The starting design is a 73-residue minibinder with three helices, modelled against FIG027190, a putative transmembrane protein from Acetobacteraceae. The target sequence may be just one domain of that protein.

Target: MKCLPLFLLVLPLFWREAQADTATMSPPASAITSPTAEEEALAVNILHHIGLVSQRENHFTETRQLHALKVPLHSEGTLRFIPPDRVEKLTLTPVQDSFIMQGDTAWLRHGQTPARAVPLHMSPALQVMAATIRGPLQGDVALLQQYYTLSATGDMGRWTLTMTPRTHDTGQIVRLVQIQGRNNSLDSLHLVLANGDVTDTAITSP

Starting design: FLDFPFLLPLLDADDDVDEDEFEDKLRDYFTEIFKENSDDDDDDDIDDLIEELVEFFVNRFKDYKEYAKNLLQ

Structure prediction before any mutation:
């Protein structure tokens, strides 16, 4: 019998992360650390403004800190969003990769190989991934609230949107998403996966 | 950003992870998330998808590992 993938594949990482949270002890935090009504309202307003944009094309640079590698990976490429639900991430350096998602399908390509199709409905993990990627760009508050508690700080001129898991299934995949931006423009993404891997993406106009 | 569910099986290791170990853990991870509530082995399409994804991410891991090694010079 194997329970590792459900609970235990990340037990060492979870144990370390849990102890770090414990080391920063404060009063019972669950009721105190909930977002204020103002923080939630700002998050909703940010998402509504993001959702008004009819198409996006940006350049990105990205640093990924992965447990399996001794040094951070640095990459760059282009990001596109084409409403209602098409996302393209085309990595140009160090290796040419593409990720395209539309409807119920994602296509993954590495180098010059043919793209490989992934049906998004195949698992809850893929559904969490799809909502996390498309939901902010769609400005879909209701969808995001199925998976995340939403909050924001700052104001529309300079904001930080925070998405923290609210379901067990989401928490098995994502620990934290933070997006920084201005009005309806996204400037950066900070993603922490459940296993502690970190992605930092800087987004600029083309 | 769209890679994060497929990278969750990465080892928490201070050292280089060899490719066979990465492959085994990745296959176990995809088997868990794709076959958790399905009738066992009824769908060859799921098995084919798992092997396609394992091959994809193992090849990408090899290239990232080579890139990372060159940066450590």
């Amino acid at each position: 019998m194997k329970c590792l993938p459900l609970f235990l594949l990340v037990l060492p990482l979870f144990w370390r992360e849990a102890q770090a949270d414990t080391a920063t002890m404060s009063p019972p935090a669950s009721a105190i650390t909930s977002p204020t009504a103002e923080e939630e309202a700002l998050a909703v307003n940010i998402l509504h403004h993001i959702g008004l944009v009819s198409q996006r094309e940006n350049h990105f640079t990205e640093t990924r800190q992965l447990h399996a590698l001794k040094v951070p990976l640095h990459s760059e490429g282009t990001l596109r969003f084409i409403p209602p639900d098409r996302v393209e991430k085309l990595t140009l350096t160090p290796v040419q990769d593409s990720f395209i998602m539309q409807g119920d399908t994602a296509w993954l390509r590495h180098g010059q190989t043919p793209a490989r199709a992934v049906p998004l409905h195949m698992s809850p993990a893929l559904q969490v991934m799809a909502a996390t990627i498309r939901g902010p760009l769609q400005g879909d508050v209701a969808l995001l609230q199925q998976y995340y508690t939403l909050s924001a700080t700052g104001d529309m001129g300079r904001w930080t949107l925070t998405m923290t898991p609210r379901t067990h299934d989401t928490g098995q995949i994502v620990r934290l998403v933070q997006i920084q931006g201005r009005n309806n423009s996204l400037d950066s993404l900070h993603l922490v996966l459940a296993n502690g891997d970190v992605t930092d993406t800087a987004i600029t106009s083309p | 950003f769209l890679d994060f569910p497929f990278l969750l099986p990465l080892l928490d290791a201070d050292d280089d992870v060899d490719e066979d170990e990465f492959e085994d853990k990745l296959r176990d991870y995809f088997t868990e998330i794709f076959k958790e509530n399905s009738d066992d082995d009824d769908d060859d399409d799921i098995d084919d998808l798992i092997e396609e994804l394992v091959e994809f991410f193992v090849n990408r891991f090899k290239d990232y590992k080579e890139y990372a090694k060159n940066l450590l010079q």

The binder's N-terminal residues lie against a hydrophobic surface that includes target Phe99, Leu126, Met129 and Ile133. Helix 2 meets target Met122, while helix 3 runs across the strands bearing target Leu108, His110 and Asp97 and ends beside target Val71. All structures and outcomes here are computed predictions, not laboratory measurements. Every mutation is in the binder, and each variant is built from the best design so far, called the parent sequence.

## Variant 1: F1M + P5S

Binder Phe1 sits against target Thr132, Ile133, Leu189 and Leu191, and binder Pro5 against target Met129. The variant's predicted binding underperforms the parent sequence. Met1 only grazes target Ile133, Ser5 makes faint contacts, and the binder moves. Losing either ring may loosen the N-terminal packing.

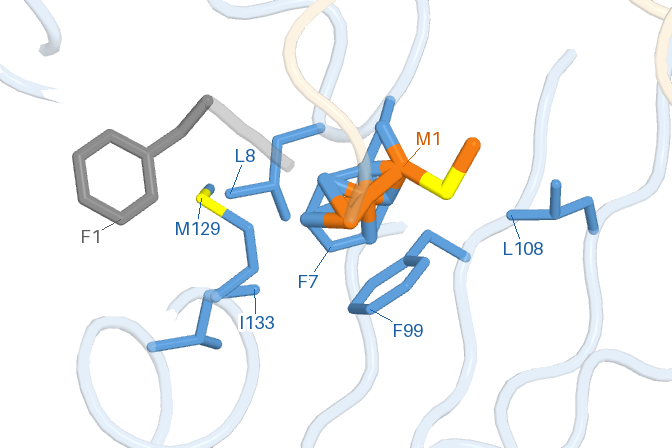
F1M near target Phe99, Met129 and Ile133, with the old binder laid onto the new pose; close-ups show old side chains gray, new ones orange and target residues blue. Dashes in these pictures mark polar contacts in a single prediction; only those that persist from model to model count as bonds in the text.

## Variant 2: L49V + A68V

In helix 3, Leu49 contacts target Pro119 and Met122, while binder Ala68 brushes target Leu69 and Val71. The pair is predicted to weaken affinity. Val49 keeps its partners and Val68 meets target Leu69, but the binder repositions and its N-terminus loses contacts. Valine's β-branching suits helices poorly, which may contribute.

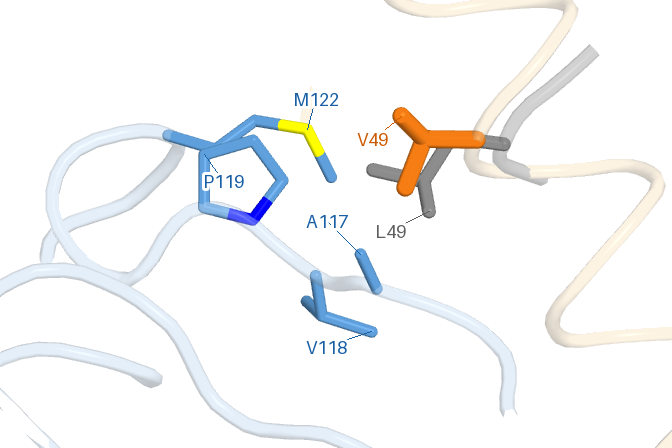
L49V beside target Val118, Pro119 and Met122.

## Variant 3: D3Q + E36F

Binder Asp3 forms a salt bridge with target Arg64, and binder Glu36 has no lasting partner. The prediction flags an affinity loss. Gln3 merely skims target Phe99 and Leu108, Phe36 stays unengaged, and the binder sits differently. The missing charge pair is a plausible cause.

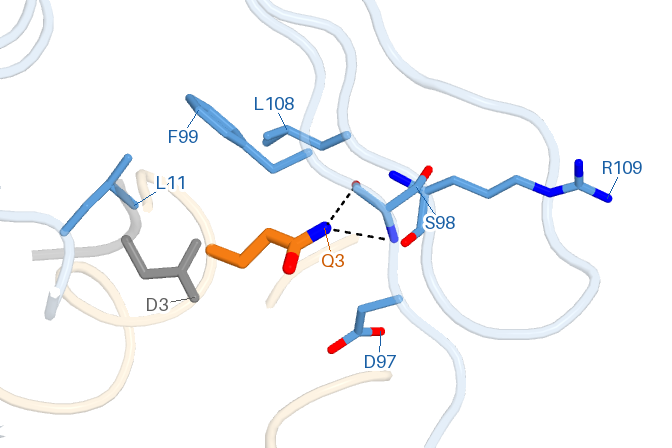
D3Q near target Phe99 and Leu108, with the old binder laid onto the new pose.

## Variant 4: L2E + D16Q + R60T

Binder Leu2 touches target Phe99 and Ile133, and binder Asp16 pairs with target Lys70. Binder Arg60 rests on target His110, near the like charge of target Arg64. Interaction is predicted to be strongly disfavored, and no reliable bound arrangement emerges. A carboxylate in the hydrophobic site at position 2 could be costly, though the three effects cannot be separated.

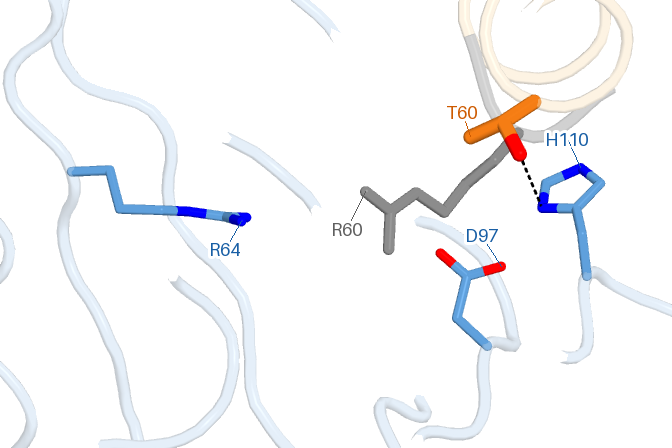
R60T with target Arg64, Asp97 and His110.

## Variant 5: D12L + L71M

Binder Asp12 makes no consistent contact, and binder Leu71 leans on target Val71. The model estimates essentially unchanged binding, so the parent sequence stays. Leu12 finds no partner, and Met71 takes over the target Val71 contact, suggesting that either hydrophobic side chain serves there.

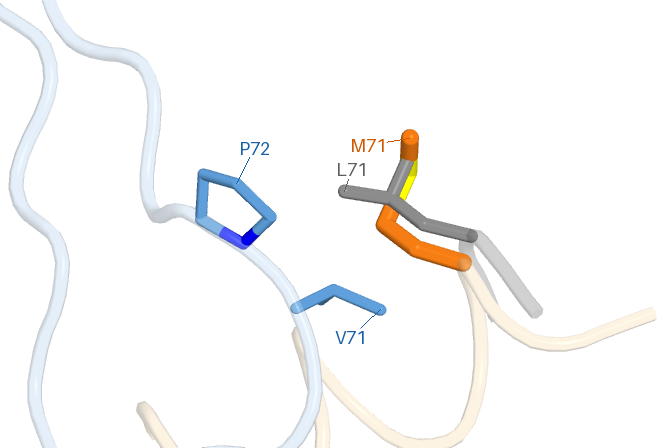
L71M beside target Val71 and Pro72.

## Variant 6: I33E + F56L

Binder Ile33 lightly touches target Met122, Ser123 and Ala125. Binder Phe56 lies across target Leu108, Arg109, His110 and Arg116. This variant is the stronger predicted binder and becomes the parent sequence.

Glu33 hydrogen-bonds to target Ser123 and the backbone of target Ala125, while Leu56 retains the old ring's partners. A carboxylate suits the exposed backbone amides at the start of a helix, which may explain the gain, but neither mutation is tried alone.

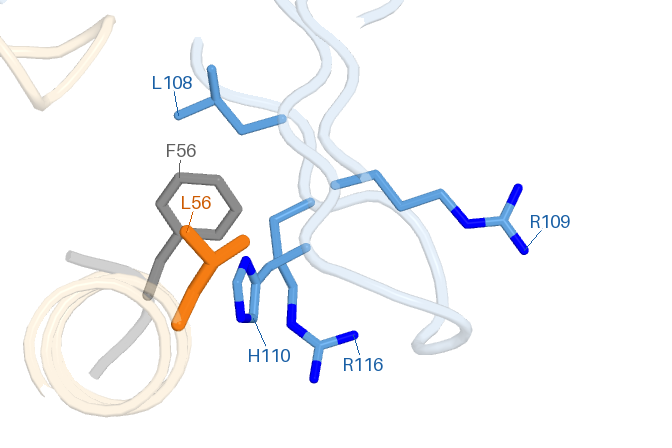
F56L among target Leu108, Arg109, His110 and Arg116.

## Variant 7: P5R + P9L + Y29M

In the new parent sequence, Pro5 and Pro9 have no stable partners, and Tyr29 just reaches target Ala125. Modelled binding falls short of the parent's. Arg5 meets target Leu193, but Leu9 and Met29 engage nothing. The binder shifts and loses C-terminal contacts, perhaps because replacing the prolines reshapes helix 1.

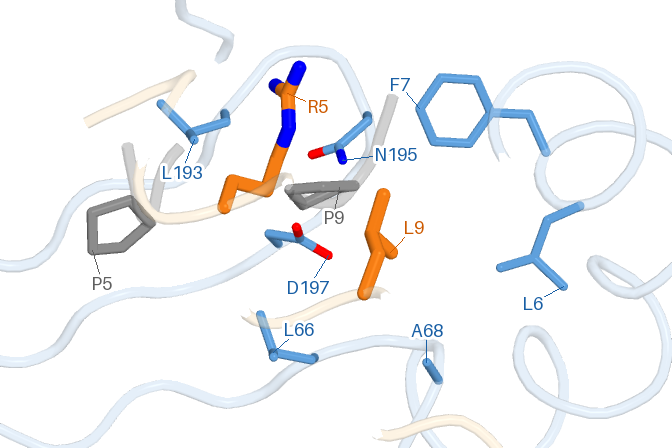
P5R and P9L near target Leu66, Leu193 and Asn195.

## Variant 8: D15Y + F34T

Binder Asp15 makes a salt bridge with target Lys70, and binder Phe34 contacts target Val118 and Met122. These mutations lower predicted affinity. Tyr15 lies against target Ala68 and Leu69 instead, and Thr34 reaches only Met122. The binder moves, and its Glu33 loses the backbone hydrogen bond. Both the lost charge and the reduced hydrophobic bulk could matter.

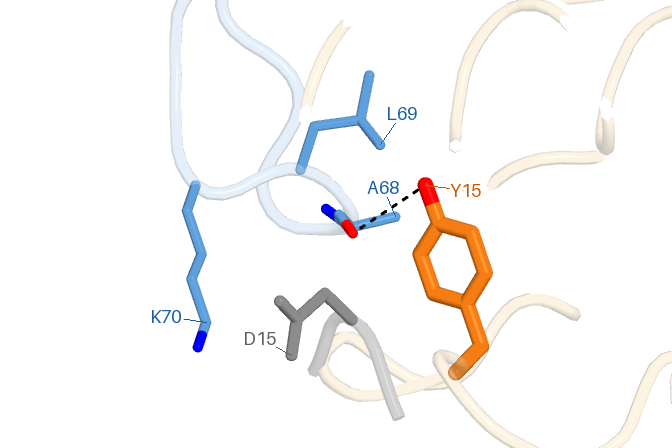
D15Y beside target Ala68, Leu69 and Lys70.

## Variant 9: D14A + F34N + D63P

Binder Asp14 grazes target His67, binder Phe34 covers target Val118 and Met122, and binder Asp63 hydrogen-bonds to target His110. The prediction signals a large affinity loss, with no dependable placement of the binder. Asn34 would put a polar group on a hydrophobic patch, and Pro63 would remove a hydrogen bond and could kink helix 3.

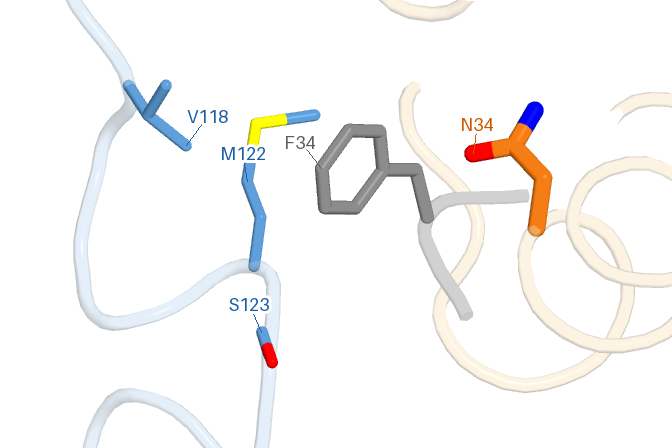
F34N near target Val118, Met122 and Ser123, with the variant laid onto the earlier design's pose.

## Variant 10: D15I + N37L

Binder Asp15 pairs with target Lys70, while binder Asn37 hydrogen-bonds to the backbone of target Met122. The interaction is expected to be less favorable. Ile15 has no regular partner, and Leu37 touches target Met122 without the hydrogen bond. Hydrophobic contact apparently does not repay the lost polar interactions.

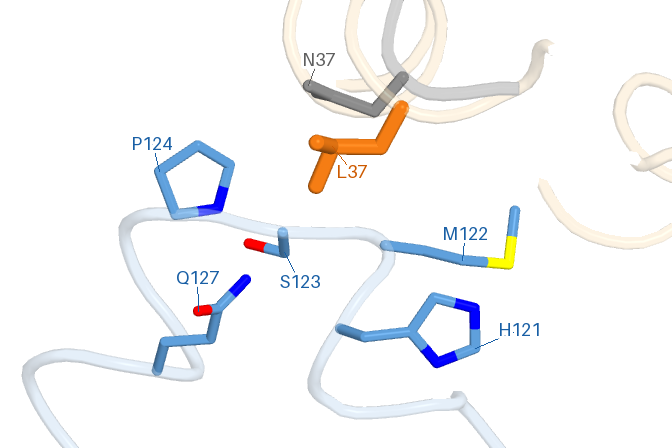
N37L beside target His121, Met122 and Ser123.

## Variant 11: L56P + L71M

Binder Leu56 spans target Leu108, Arg109, His110 and Arg116, and binder Leu71 meets target Val71. The model estimates about the same binding, and neither mutation is kept. Met71 again preserves its contact, but Pro56 only brushes target His110, Thr113 and Arg116. The contacts do not explain why a mid-helix proline is tolerated here.

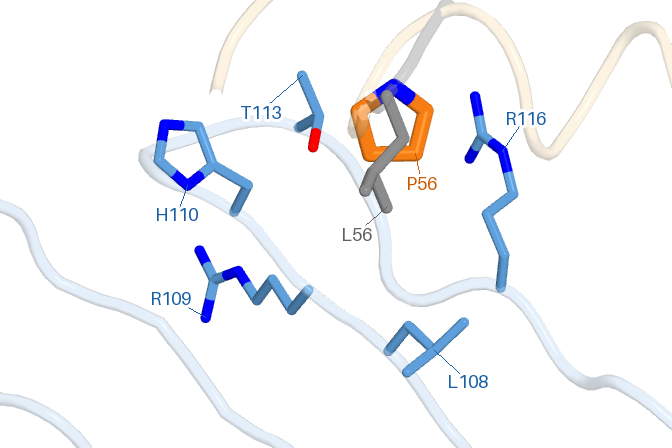
L56P near target Leu108, His110, Thr113 and Arg116.

## Variant 12: F6H + D14E

Binder Phe6 has no persistent contact in this parent sequence, and binder Asp14 skims target His67. The variant is predicted to be neither stronger nor weaker, so the parent stands. His6 touches target Leu66 and its backbone hydrogen-bonds to target Asn195, while Glu14 is unengaged. New contacts evidently need not bring a predicted gain.

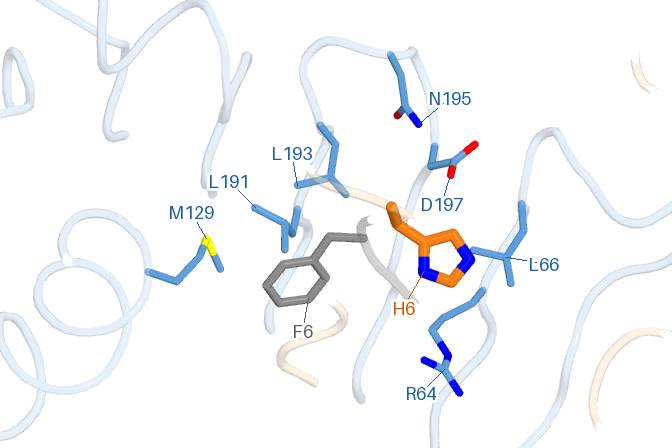
F6H near target Leu66, Leu193 and Asn195.

## Variant 13: R60Q + K69N

Binder Arg60 now forms a salt bridge with target Asp97 and rests on target His110, while binder Lys69 has no regular contact. Predicted binding outperforms the parent sequence, and both mutations are carried forward.

Gln60 hydrogen-bonds to target Asp97 and keeps His110, and Asn69 remains unengaged. A neutral amide may suit a site with both target Asp97 and Arg64 nearby, though its effect is not isolated. Binder Phe1 and Leu2 also gain contacts, while binder Glu33 loses its hydrogen bonds, so those appear dispensable here.

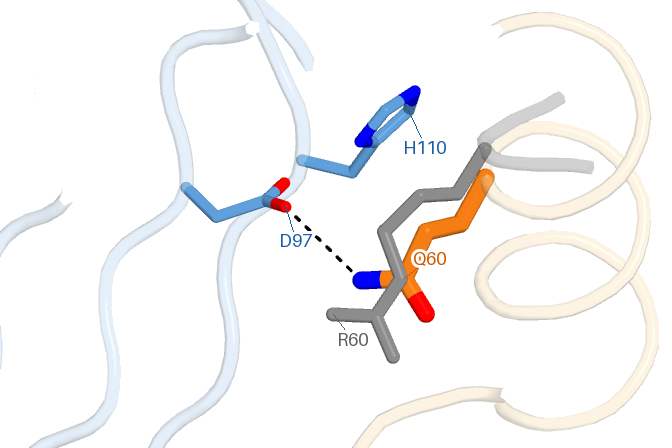
R60Q with target Asp97 and His110.

## Variant 14: Y67E + L72A

Binder Tyr67 lies against target Leu73 and Pro94, and binder Leu72 against target Lys70 and Val71. The pair reduces computed affinity. Glu67 keeps the same neighbors but offers them a charge in place of a ring, and Ala72 scarcely reaches target Val71. The binder shifts, probably because the end of helix 3 has less hydrophobic support.

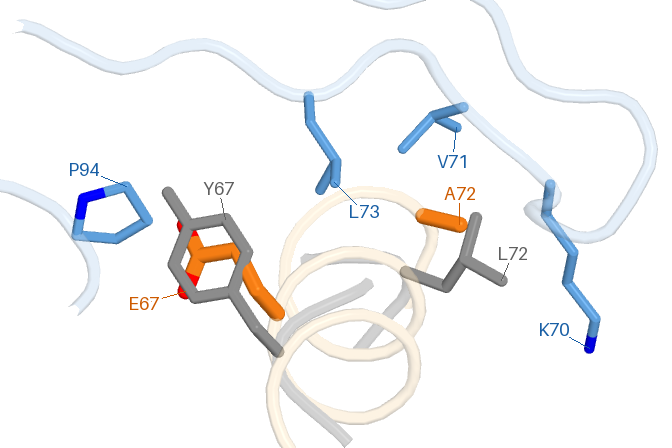
Y67E and L72A with target Lys70, Val71, Leu73 and Pro94.

## Variant 15: F1I + Q60A + Y64H

Binder Phe1 now nestles among target Leu79, Lys89, Phe99 and Ile133. Binder Gln60 and Tyr64 both hydrogen-bond to target Asp97, and Tyr64 also contacts target Leu73 and Val95. The prediction points to an affinity loss.

Ile1 disengages and the binder moves. Ala60 keeps target His110 and His64 keeps target Leu73, but neither bonds to Asp97. The vacated pocket and the lost hydrogen bonds are both likely contributors.

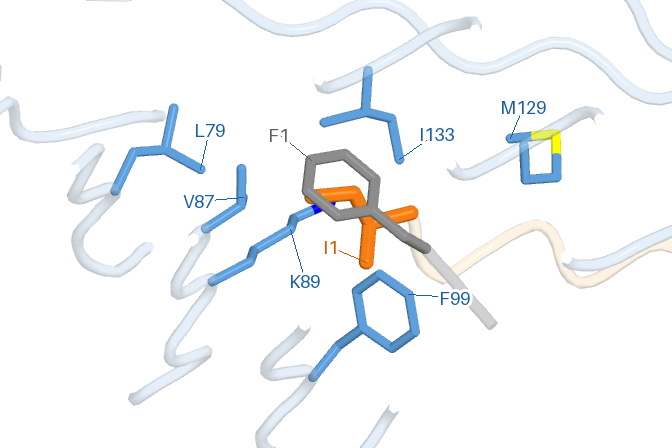
F1I near target Leu79, Lys89, Phe99 and Ile133.

## Variant 16: L2I + P9N + D41F

Binder Leu2 touches target Phe99, Leu108 and Leu126. Binder Pro9 now rests against target Leu193 and Asn195, and binder Asp41 lacks a stable partner. Interaction is predicted to be more favorable, making this the parent sequence.

Ile2 exchanges target Leu108 for Met129. Asn9 keeps proline's neighbors and adds hydrogen bonds to the backbone of target Ile173, Ala194 and Asn195, which proline's side chain cannot make. Phe41 joins the residues around target Met122. Each change looks chemically suitable, so the credit belongs to the set.

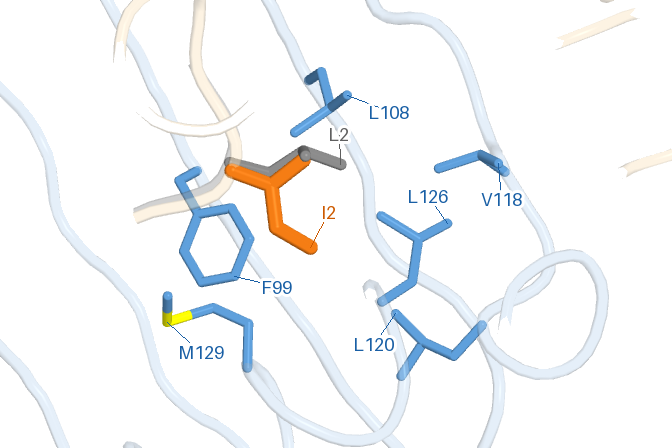
L2I among target Phe99, Leu108, Leu126 and Met129.

## Variant 17: N9Y + F57S + Y67F

Binder Asn9 bonds to the target backbone at Ile173, Ala194 and Asn195. Binder Phe57 contacts target Leu108, and binder Tyr67 contacts target Leu73 and Pro94. The model estimates sharply diminished binding.

Tyr9 bonds to the backbone of target Gln172 and Ile173, giving up the bonds to Ala194 and Asn195. Ser57 loses contact, and Phe67 retains only target Pro94. Losses at separate sites probably add up.

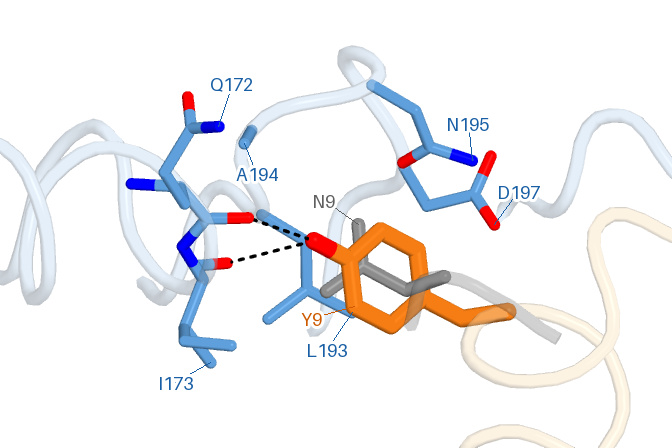
N9Y near target Gln172, Ile173, Ala194 and Asn195.

## Variant 18: F1S + N59S

Binder Phe1 occupies the pocket of target Leu79, Lys89, Phe99 and Ile133, while binder Asn59 grazes target His110. This variant is the weaker predicted binder. Ser1 hydrogen-bonds to target Lys89 but gives up the hydrophobic contacts, and Ser59 remains peripheral. The missing ring is the likelier cause, consistent with the earlier Met1 and Ile1 variants.

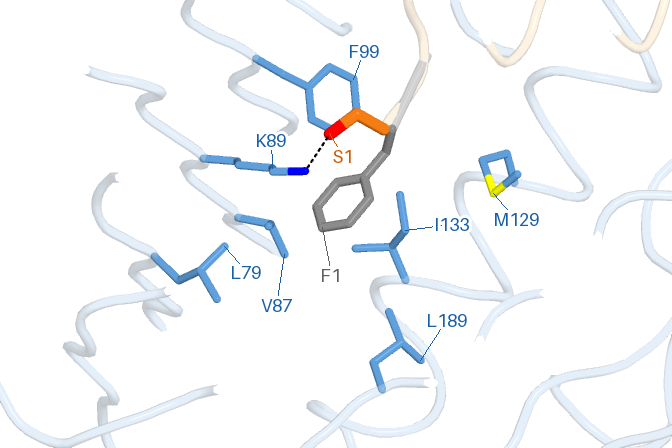
F1S near target Leu79, Lys89, Phe99 and Ile133.

## The resulting design

The best design is variant 16, which carries L2I + P9N + I33E + D41F + F56L + R60Q + K69N. Its predicted binding is far better than the starting design's, and its interface is modelled with confidence.

Final design: FIDFPFLLNLLDADDDVDEDEFEDKLRDYFTEEFKENSDDFDDDDIDDLIEELVELFVNQFKDYKEYANNLLQ

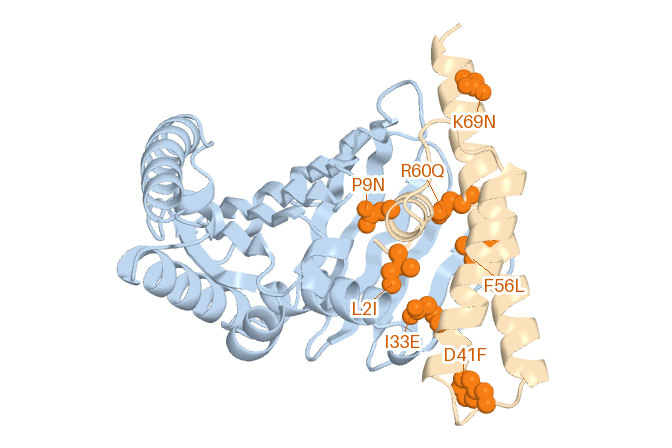
The whole final complex, with the target pale blue, the binder pale orange and the side chains that differ from the start as orange spheres.

## What the target wants

Because mutations always come in groups, these positional preferences are inferences. At the binder's N-terminus, the predictions favor phenylalanine at position 1, against target Leu79, Phe99 and Ile133, and an aliphatic residue at 2. Binder Asp3 pairs with target Arg64, and a compact amide at position 9 suits the backbone around target Ala194.

Target Met122 appears to want hydrophobic cover from binder Phe34, Phe41 and Leu49, with binder Asn37 bonding to its backbone. Along helix 3, the predictions favor Phe57 against target Leu108, Gln60 and Tyr64 as donors to target Asp97, and Asp63 beside target His110. Binder Tyr67 and Leu72 hold the far end against target Leu73, Pro94 and Val71. Binder position 71 accepts leucine or methionine, and position 56 seems tolerant. Glu33 is retained but has no firm contact in the final model.

The predictions argue against shrinking the aromatic anchors, placing charges on hydrophobic patches, and replacing binder Asp15 or Asn37 with greasy side chains. They favor adding hydrogen bonds and hydrophobic contact while keeping the existing anchors in place.